The starting design is a 66-residue minibinder that rests a β-sheet and part of a helix against its target, an ASCH domain-containing protein. All structures and binding effects described here are computed predictions, and none was measured.

Target sequence: MKWGEITELHPGRFVLVEVIIASSNNCVRQLKDISFIQDYDNPQEAWSDYKHFHKLHPSRELYVFHTSRSDVEVVEEFFSGVWR

Starting binder sequence: MIVEEEEDGRAFLEFRDIFIGVSRDEEGYIARVFSFSRPNRVYRNIPLDRPPAYVAEEILKIYLSQ

Here is the predicted structure of the unmutated complex.
């Protein structure tokens, strides 16, 4: 699905989604195709389910968003050194 | 602040409206940060020289400084 389809079906909700197709360019990961898992009234419920599914299926790329967002881009940063 | 450390190099942190999941991949730790008042961020290539709960707390500090 596209993000716009999810926001249309679940307006004003927190959603848990899985990435099906994404690409990273210039430190931005664009989520091109996503799968809807569940919607929620509050972020705590979404986070609880995120942790649950992450533990069961650690290879899945899962995100929590609010459908008020117009897009679903994620900034990626790469460490190149030590913690100090 | 709530921090949970799991088996197999996983940790989960919650602080205010910020949620951090730390796990391992082939390049090191990966930390995924979700917030509804700040941009979502993913931190990759994190060294495996610390426990994952330590990583979650340090990533929170870095995230809040940005």

The binder's fifth strand pairs backbone to backbone with the target's Val75 to Phe79 segment. Binder Phe12, Phe19, Phe34 and Phe36 cover a largely nonpolar surface around target Trp47 and Val64, while the binder's helix meets target Phe79 and Trp83. Each mutant is made from the working design, the best binder up to that point.

## Mutant 1: Y54F

What happens when Y54F removes a hydroxyl from the binder's helix?

Prediction: The mutant ranks about the same, so the starting design stays. Either ring lies against target Trp83, suggesting that the hydroxyl adds little. Some packing on target Glu61 and Phe79 disappears elsewhere without evident cost.

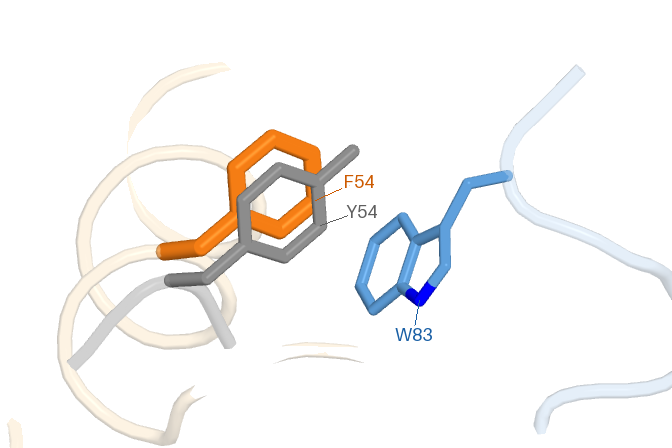
Y54F beside target Trp83, with the old side chain in gray, the new in orange and the target in blue. Here and below, any dashes link polar atoms that lie close in one sampled model; the text counts only contacts that most of the models share.

## Mutant 2: F34V + F36L

Can aliphatic side chains replace the rings in the binder's fourth strand and the following loop?

Prediction: F34V + F36L ranks far lower and is dropped. Val34 keeps target Trp47 and Tyr63 but loses Tyr50 and Val64. Leu36 keeps target Phe14 and gains Trp47, giving up Pro43, Val64 and Phe65. The smaller groups probably cover this surface less well, though the loss cannot be divided between them.

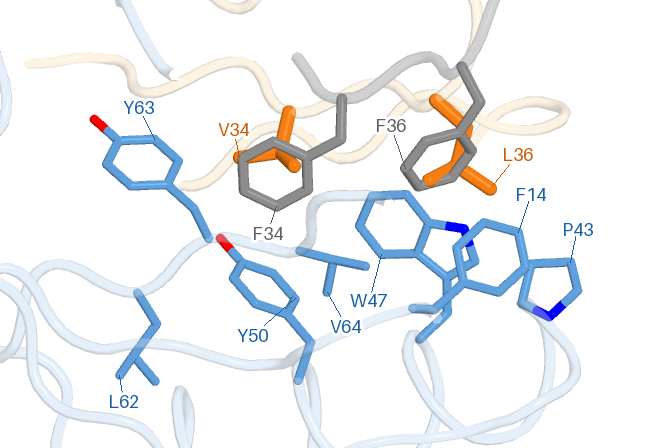
F34V + F36L among target residues including Phe14, Trp47, Tyr50 and Val64.

## Mutant 3: I20F + R41Y

How does the binder fare with new rings in its third and fifth strands?

Prediction: I20F + R41Y is predicted to bind more tightly and becomes the working design. Binder position 20 only grazes target Trp47 before and after. Tyr41 keeps target Val75 and trades arginine's salt bridge to target Glu77 for packing against it. A flat ring may suit these paired strands, but neither mutation is tested alone.

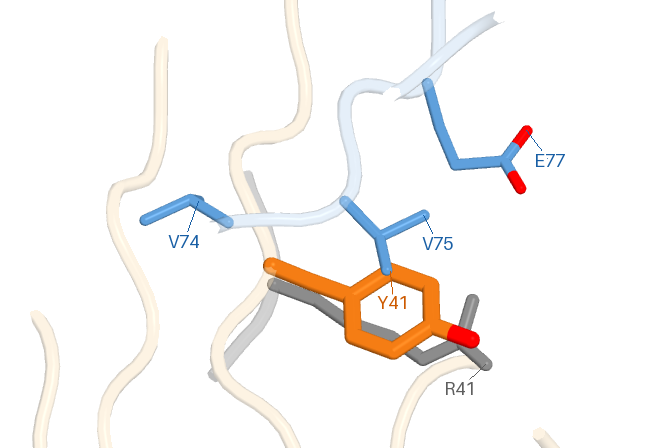
R41Y with target Val74, Val75 and Glu77.

## Mutant 4: S23K

What follows when a serine in the binder's third strand becomes lysine?

Prediction: The modelled interaction gets stronger, and S23K is carried forward. Ser23 hardly reaches target His54, whereas Lys23 lies against it and hydrogen bonds to the backbone of target Pro58. Binder Arg10 also gains a hydrogen bond to the target's His54 backbone. Lysine's length seems to bridge a gap, delivering a donor to a carbonyl beyond serine's reach.

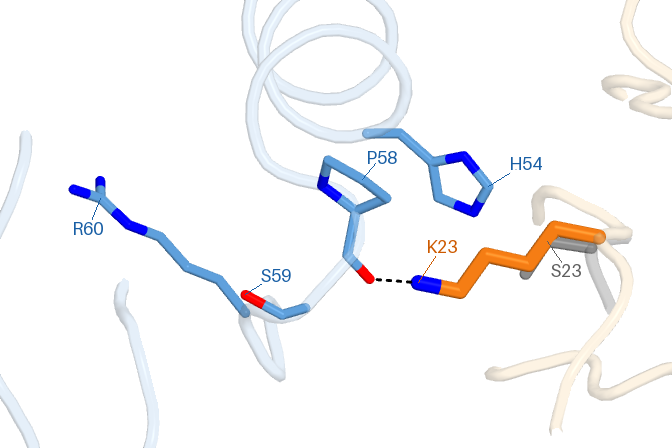
S23K with target His54, Pro58, Ser59 and Arg60.

## Mutant 5: F36L

What does F36L, in the loop after the binder's fourth strand, do alone?

Prediction: It ranks lower than the working design. Leu36 retains target Phe14 and picks up His66, but lets go of Pro43, Val64 and Phe65. Being hydrophobic is apparently not enough here, where a broad ring can span the patch.

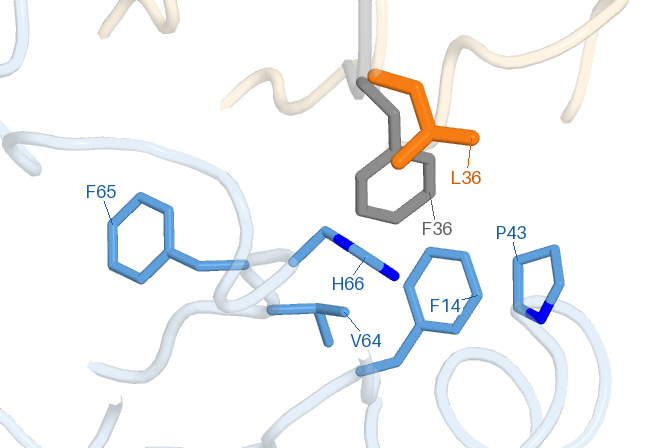
F36L with target Phe14, Pro43, Val64, Phe65 and His66.

## Mutant 6: V42I + Y43W

What comes of enlarging neighboring side chains in the binder's fifth strand?

Prediction: V42I + Y43W is predicted to bind much more weakly. Ile42 preserves valine's packing and backbone hydrogen bonds. Trp43 stays on target Glu77 but loses Phe79, hinting that the larger ring fits poorly. Binder Arg32 also loses its salt bridge to target Glu61, so this mutant leaves the cause open.

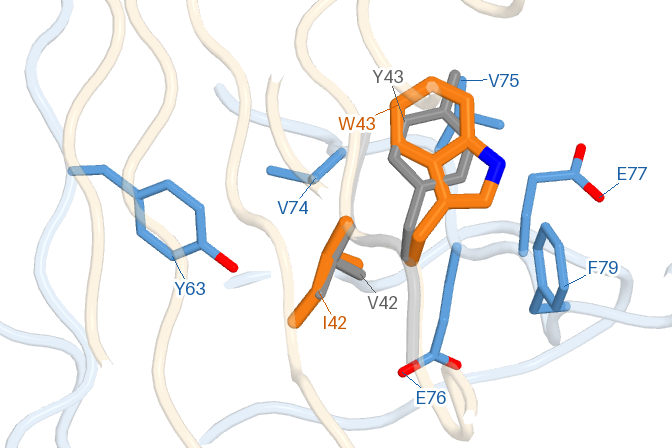
V42I + Y43W with target Tyr63, Val74 through Glu77, and Phe79.

## Mutant 7: V42I

How does V42I behave by itself?

Prediction: The ranking is essentially unchanged, and the working design keeps Val42. Both side chains lie against target Val74 and Glu76, with the strand pairing intact. The salt bridge from binder Arg32 to target Glu61 disappears here too, so the previous decline more likely reflects Y43W or the combination.

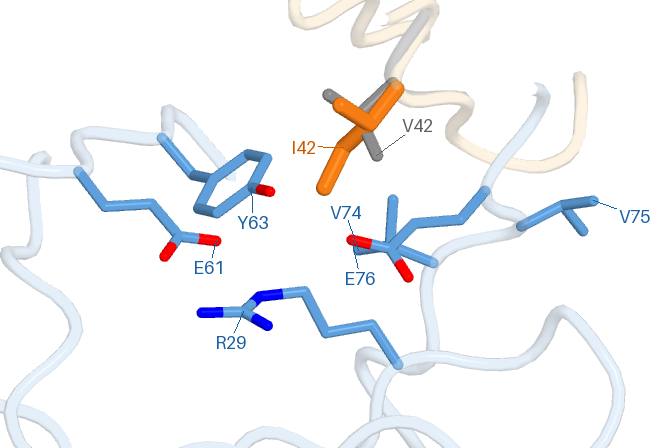
V42I with target residues including Glu61, Val74, Val75 and Glu76.

## Mutant 8: E6Y

Does it matter if a glutamate in the binder's first strand becomes tyrosine?

Prediction: With E6Y, the modelled interaction gets weaker. In the working design Glu6 only brushes target Lys55, and Tyr6 does likewise, so the contacts do not explain the result. A lost longer-range attraction to that lysine is one possibility.

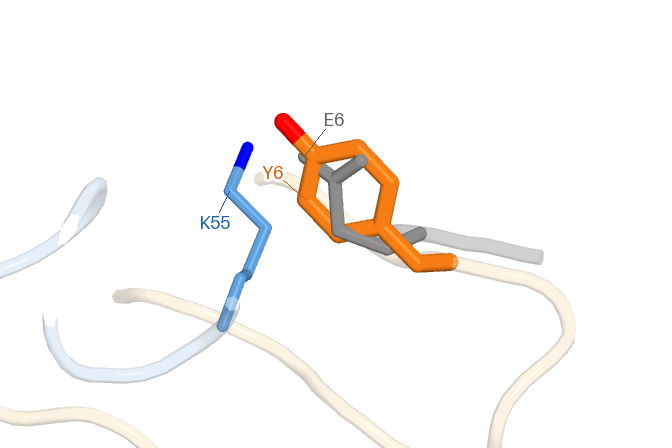
E6Y near target Lys55.

## Mutant 9: N45E + I59K

What is the effect of adding an acid after the binder's fifth strand and a base in its helix?

Prediction: N45E + I59K ranks far lower. Glu45 makes fuller contact with target Phe79, and Lys59 still touches that ring, but binder Phe36 loses target Val64 and Phe65. Charges beside a nonpolar ring may pay a price for shedding water, although neither mutation can be singled out.

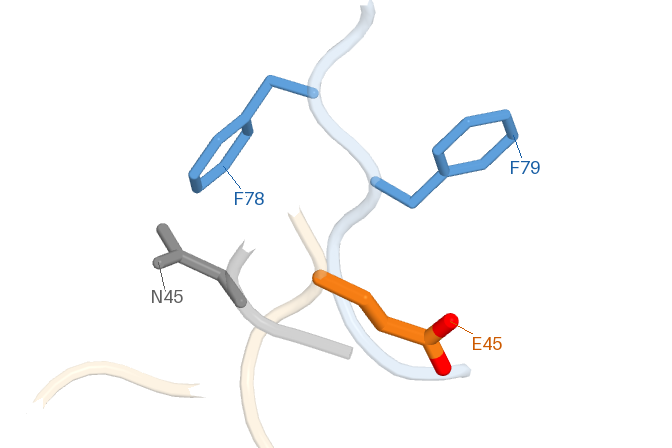
N45E with target Phe78 and Phe79.

## Mutant 10: Y43W + I62L

How does tryptophan in the binder's fifth strand fare alongside leucine in its helix?

Prediction: Y43W + I62L is predicted to bind more weakly. Leu62 meets target Phe79 as isoleucine does, while Trp43 again loses it. That repeated loss is a plausible cause, with I62L's share unknown. A new hydrogen bond from binder Asp49 to target Trp83 evidently does not compensate.

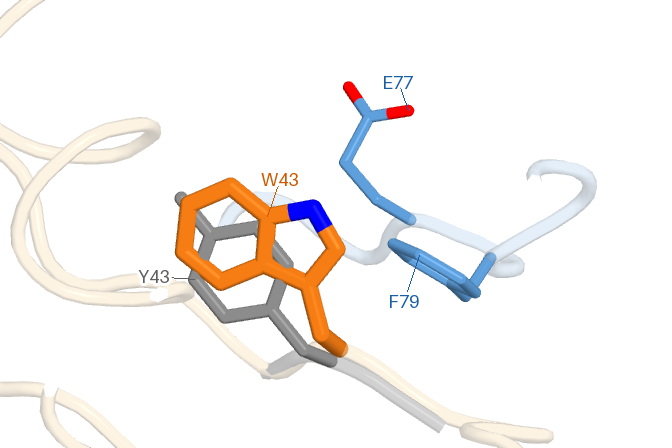
Y43W with target Glu77 and Phe79.

## Mutant 11: R10S

What happens when an arginine in the binder's second strand is shortened to serine?

Prediction: R10S makes the modelled interaction much weaker. Arg10 lies along target His54 and Lys55 and hydrogen bonds to both the side chain and backbone of that histidine. Ser10 has no lasting contact with the target, presumably because it is too short to carry its polar group across.

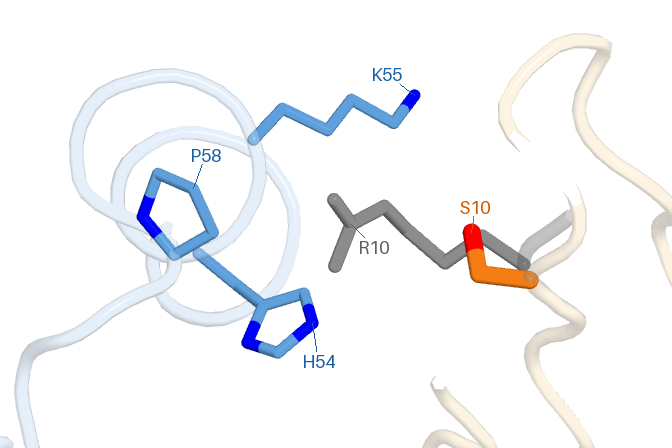
R10S with target His54, Lys55 and Pro58.

## Mutant 12: E57M

What does replacing a glutamate with methionine in the binder's helix do?

Prediction: E57M ranks roughly level with the working design and is not adopted. Neither residue makes sustained contact with the target, which probably explains why removing the charge matters so little.

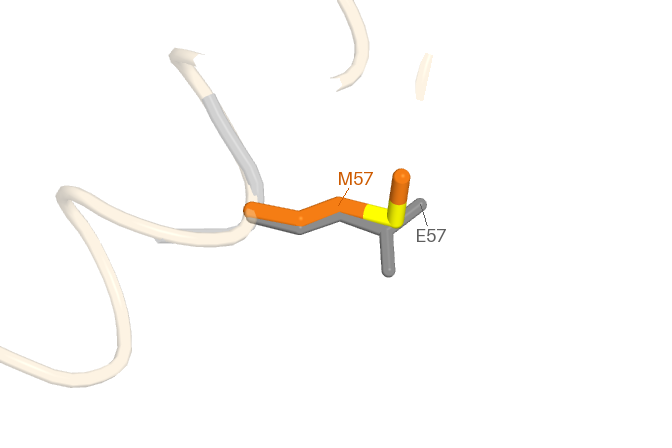
E57M, with no target residue close enough to draw.

## Mutant 13: F36I

Can β-branched isoleucine stand in for the binder's loop residue Phe36?

Prediction: F36I ranks lower. Ile36 holds on to target Phe14, and its backbone hydrogen bonds to target Arg69, but contact with Pro43, Val64 and Phe65 on the target is gone. As with leucine, the ring's coverage seems to be what is missing.

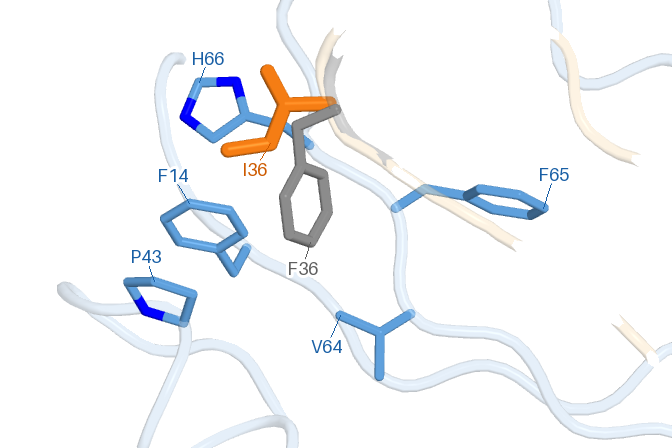
F36I with target Phe14, Pro43, Val64, Phe65 and His66.

## Mutant 14: F34Y

How does the binder respond to a hydroxyl on Phe34, in its fourth strand?

Prediction: F34Y is predicted to bind far more weakly. Tyr34 keeps target Tyr50 and Val64 but loses Trp47, and nearby binder Phe36 comes away from target Val64 and Phe65. The hydroxyl may lack room or a polar partner, unsettling both rings.

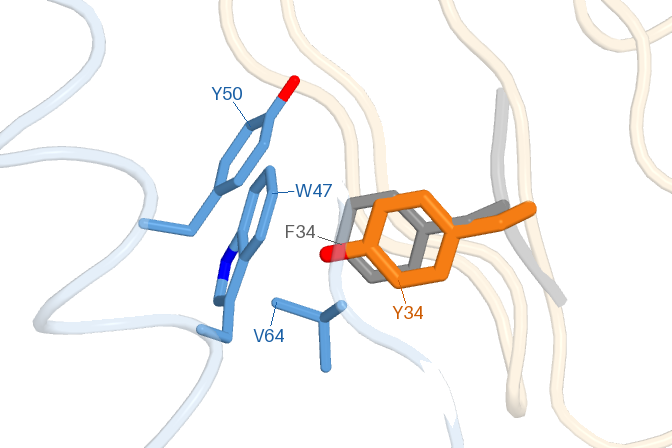
F34Y with target Trp47, Tyr50 and Val64.

## Mutant 15: P39E + Y43W

What if tryptophan at binder position 43 comes with a glutamate in the preceding loop?

Prediction: The modelled interaction gets weaker with P39E + Y43W. Pro39 has no stable target contact, and Glu39 merely skims target Val75. Trp43 once more loses target Phe79. Every mutant containing Y43W shares this loss and ranks lower, which implicates the mutation without isolating it.

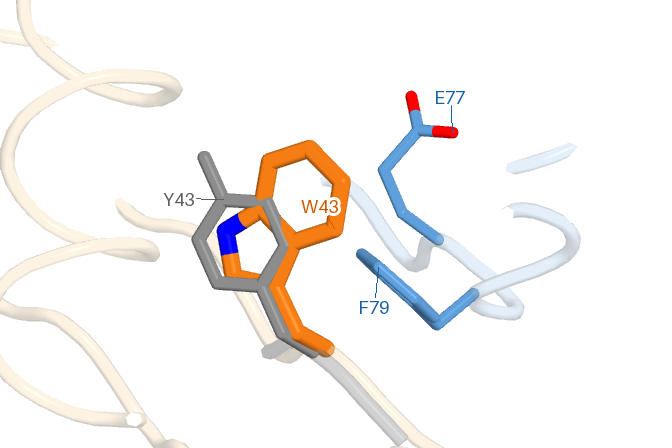
Y43W beside target Glu77 and Phe79.

## Mutant 16: F34V + F36L

Does F34V + F36L behave differently now that the binder carries I20F + S23K + R41Y?

Prediction: Again it ranks far lower. Val34 touches target Tyr63 and Phe65 in place of Trp47, Tyr50 and Val64, while Leu36 reaches only target Phe14 and His66. The gains elsewhere apparently do not make these rings dispensable.

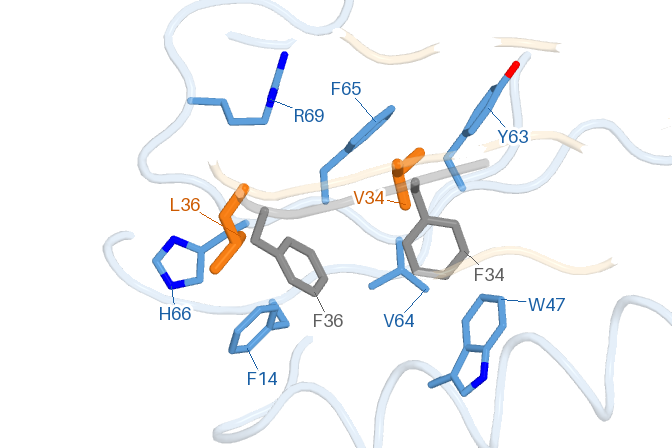
F34V + F36L with target residues including Phe14, Trp47, Tyr63, Phe65 and His66.

## Mutant 17: F34V

What does F34V do with binder Phe36 left in place?

Prediction: The modelled interaction gets much weaker. Val34 gives up the ring's packing on target Trp47, Tyr50 and Val64 for glancing contact with target Tyr63 through Phe65. This mutation alone suffices for a large decline. Together with F34Y, it suggests a site closely matched to phenylalanine's size and nonpolar character.

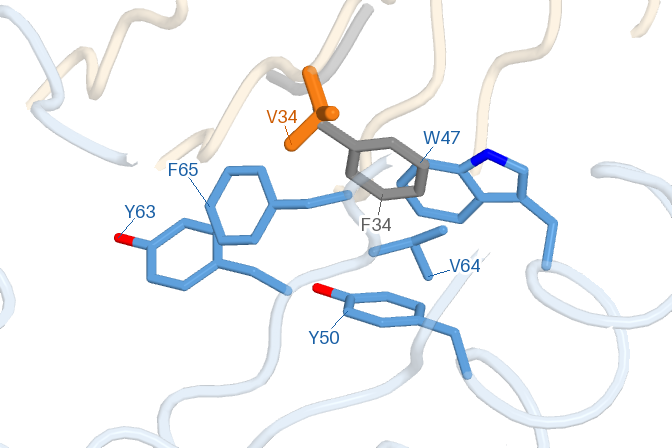
F34V with target Trp47, Tyr50, Tyr63, Val64 and Phe65.

## Mutant 18: E4K + F36N

What results from reversing a charge in the binder's first strand and making its loop position 36 polar?

Prediction: E4K + F36N is predicted to bind more weakly. Glu4's salt bridge to target Lys51 is lost, and Lys4 finds no steady partner. Asn36 touches target His66 and hydrogen bonds to its backbone, but leaves the nonpolar patch. Either loss could contribute.

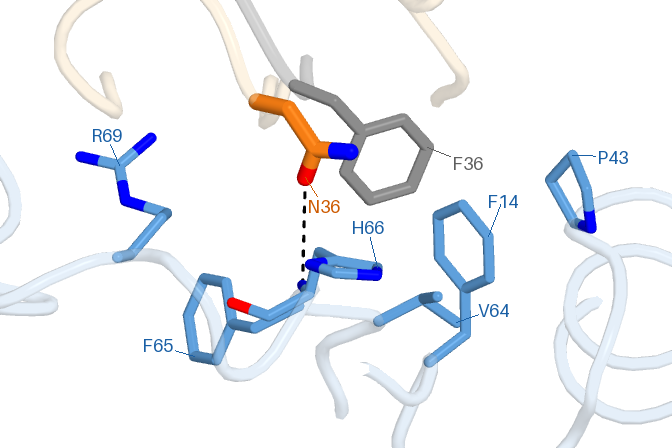
F36N with target residues including Phe14, Val64, His66 and Arg69.

## Mutant 19: R44V

How does valine, a good strand former, serve in place of arginine in the binder's fifth strand?

Prediction: R44V ranks lower. Val44 keeps the backbone hydrogen bonds to target Glu77 and Phe79 and the packing on Phe78, but no longer reaches target Glu76. A long, positive side chain probably suits that acidic neighbor better.

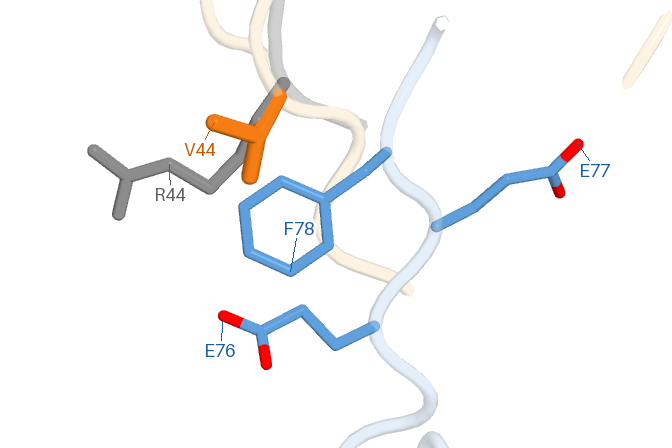
R44V with target Glu76, Glu77 and Phe78.

## The final design and what the target favors

The best design is mutant 4, which carries I20F + S23K + R41Y. It ranks far higher than the starting design, and its interface is predicted with confidence.

Final binder sequence: MIVEEEEDGRAFLEFRDIFFGVKRDEEGYIARVFSFSRPNYVYRNIPLDRPPAYVAEEILKIYLSQ

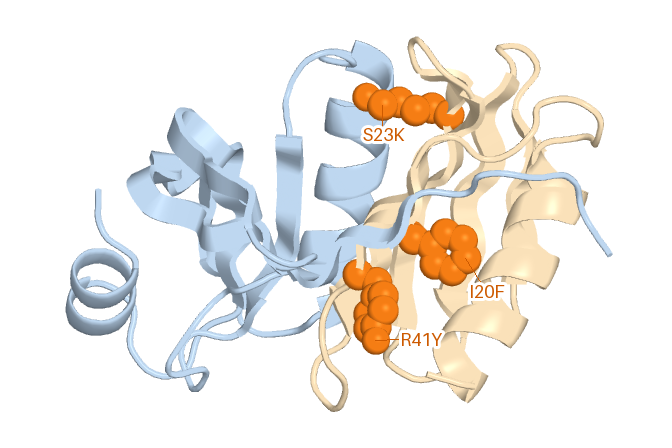
The whole final complex, with the target in pale blue, the binder in pale orange and the side chains changed from the start as orange spheres.

At the nonpolar center, the predictions favor phenylalanine at binder positions 34 and 36, covering target Trp47, Tyr50, Val64 and Phe14. Near target His54 and Pro58, they favor long hydrogen-bond donors, the binder's Arg10 and Lys23.

Along the paired strand, they favor binder Tyr43 against target Phe79 and binder Arg44 beside target Glu76, with valine or isoleucine at binder position 42. Binder Tyr41 and Phe20 are supported only as a pair. The binder's helix covers target Phe79 and Trp83 with largely nonpolar side chains, and it tolerates Y54F and E57M.

The predictions argue against shrinking the binder's Phe34, Phe36, Arg10 or Arg44, and against tyrosine at its positions 6 and 34. Less certainly, since the evidence comes from paired mutations, they also disfavor tryptophan at binder position 43, new charges beside target Phe79, and reversing the charge that faces target Lys51.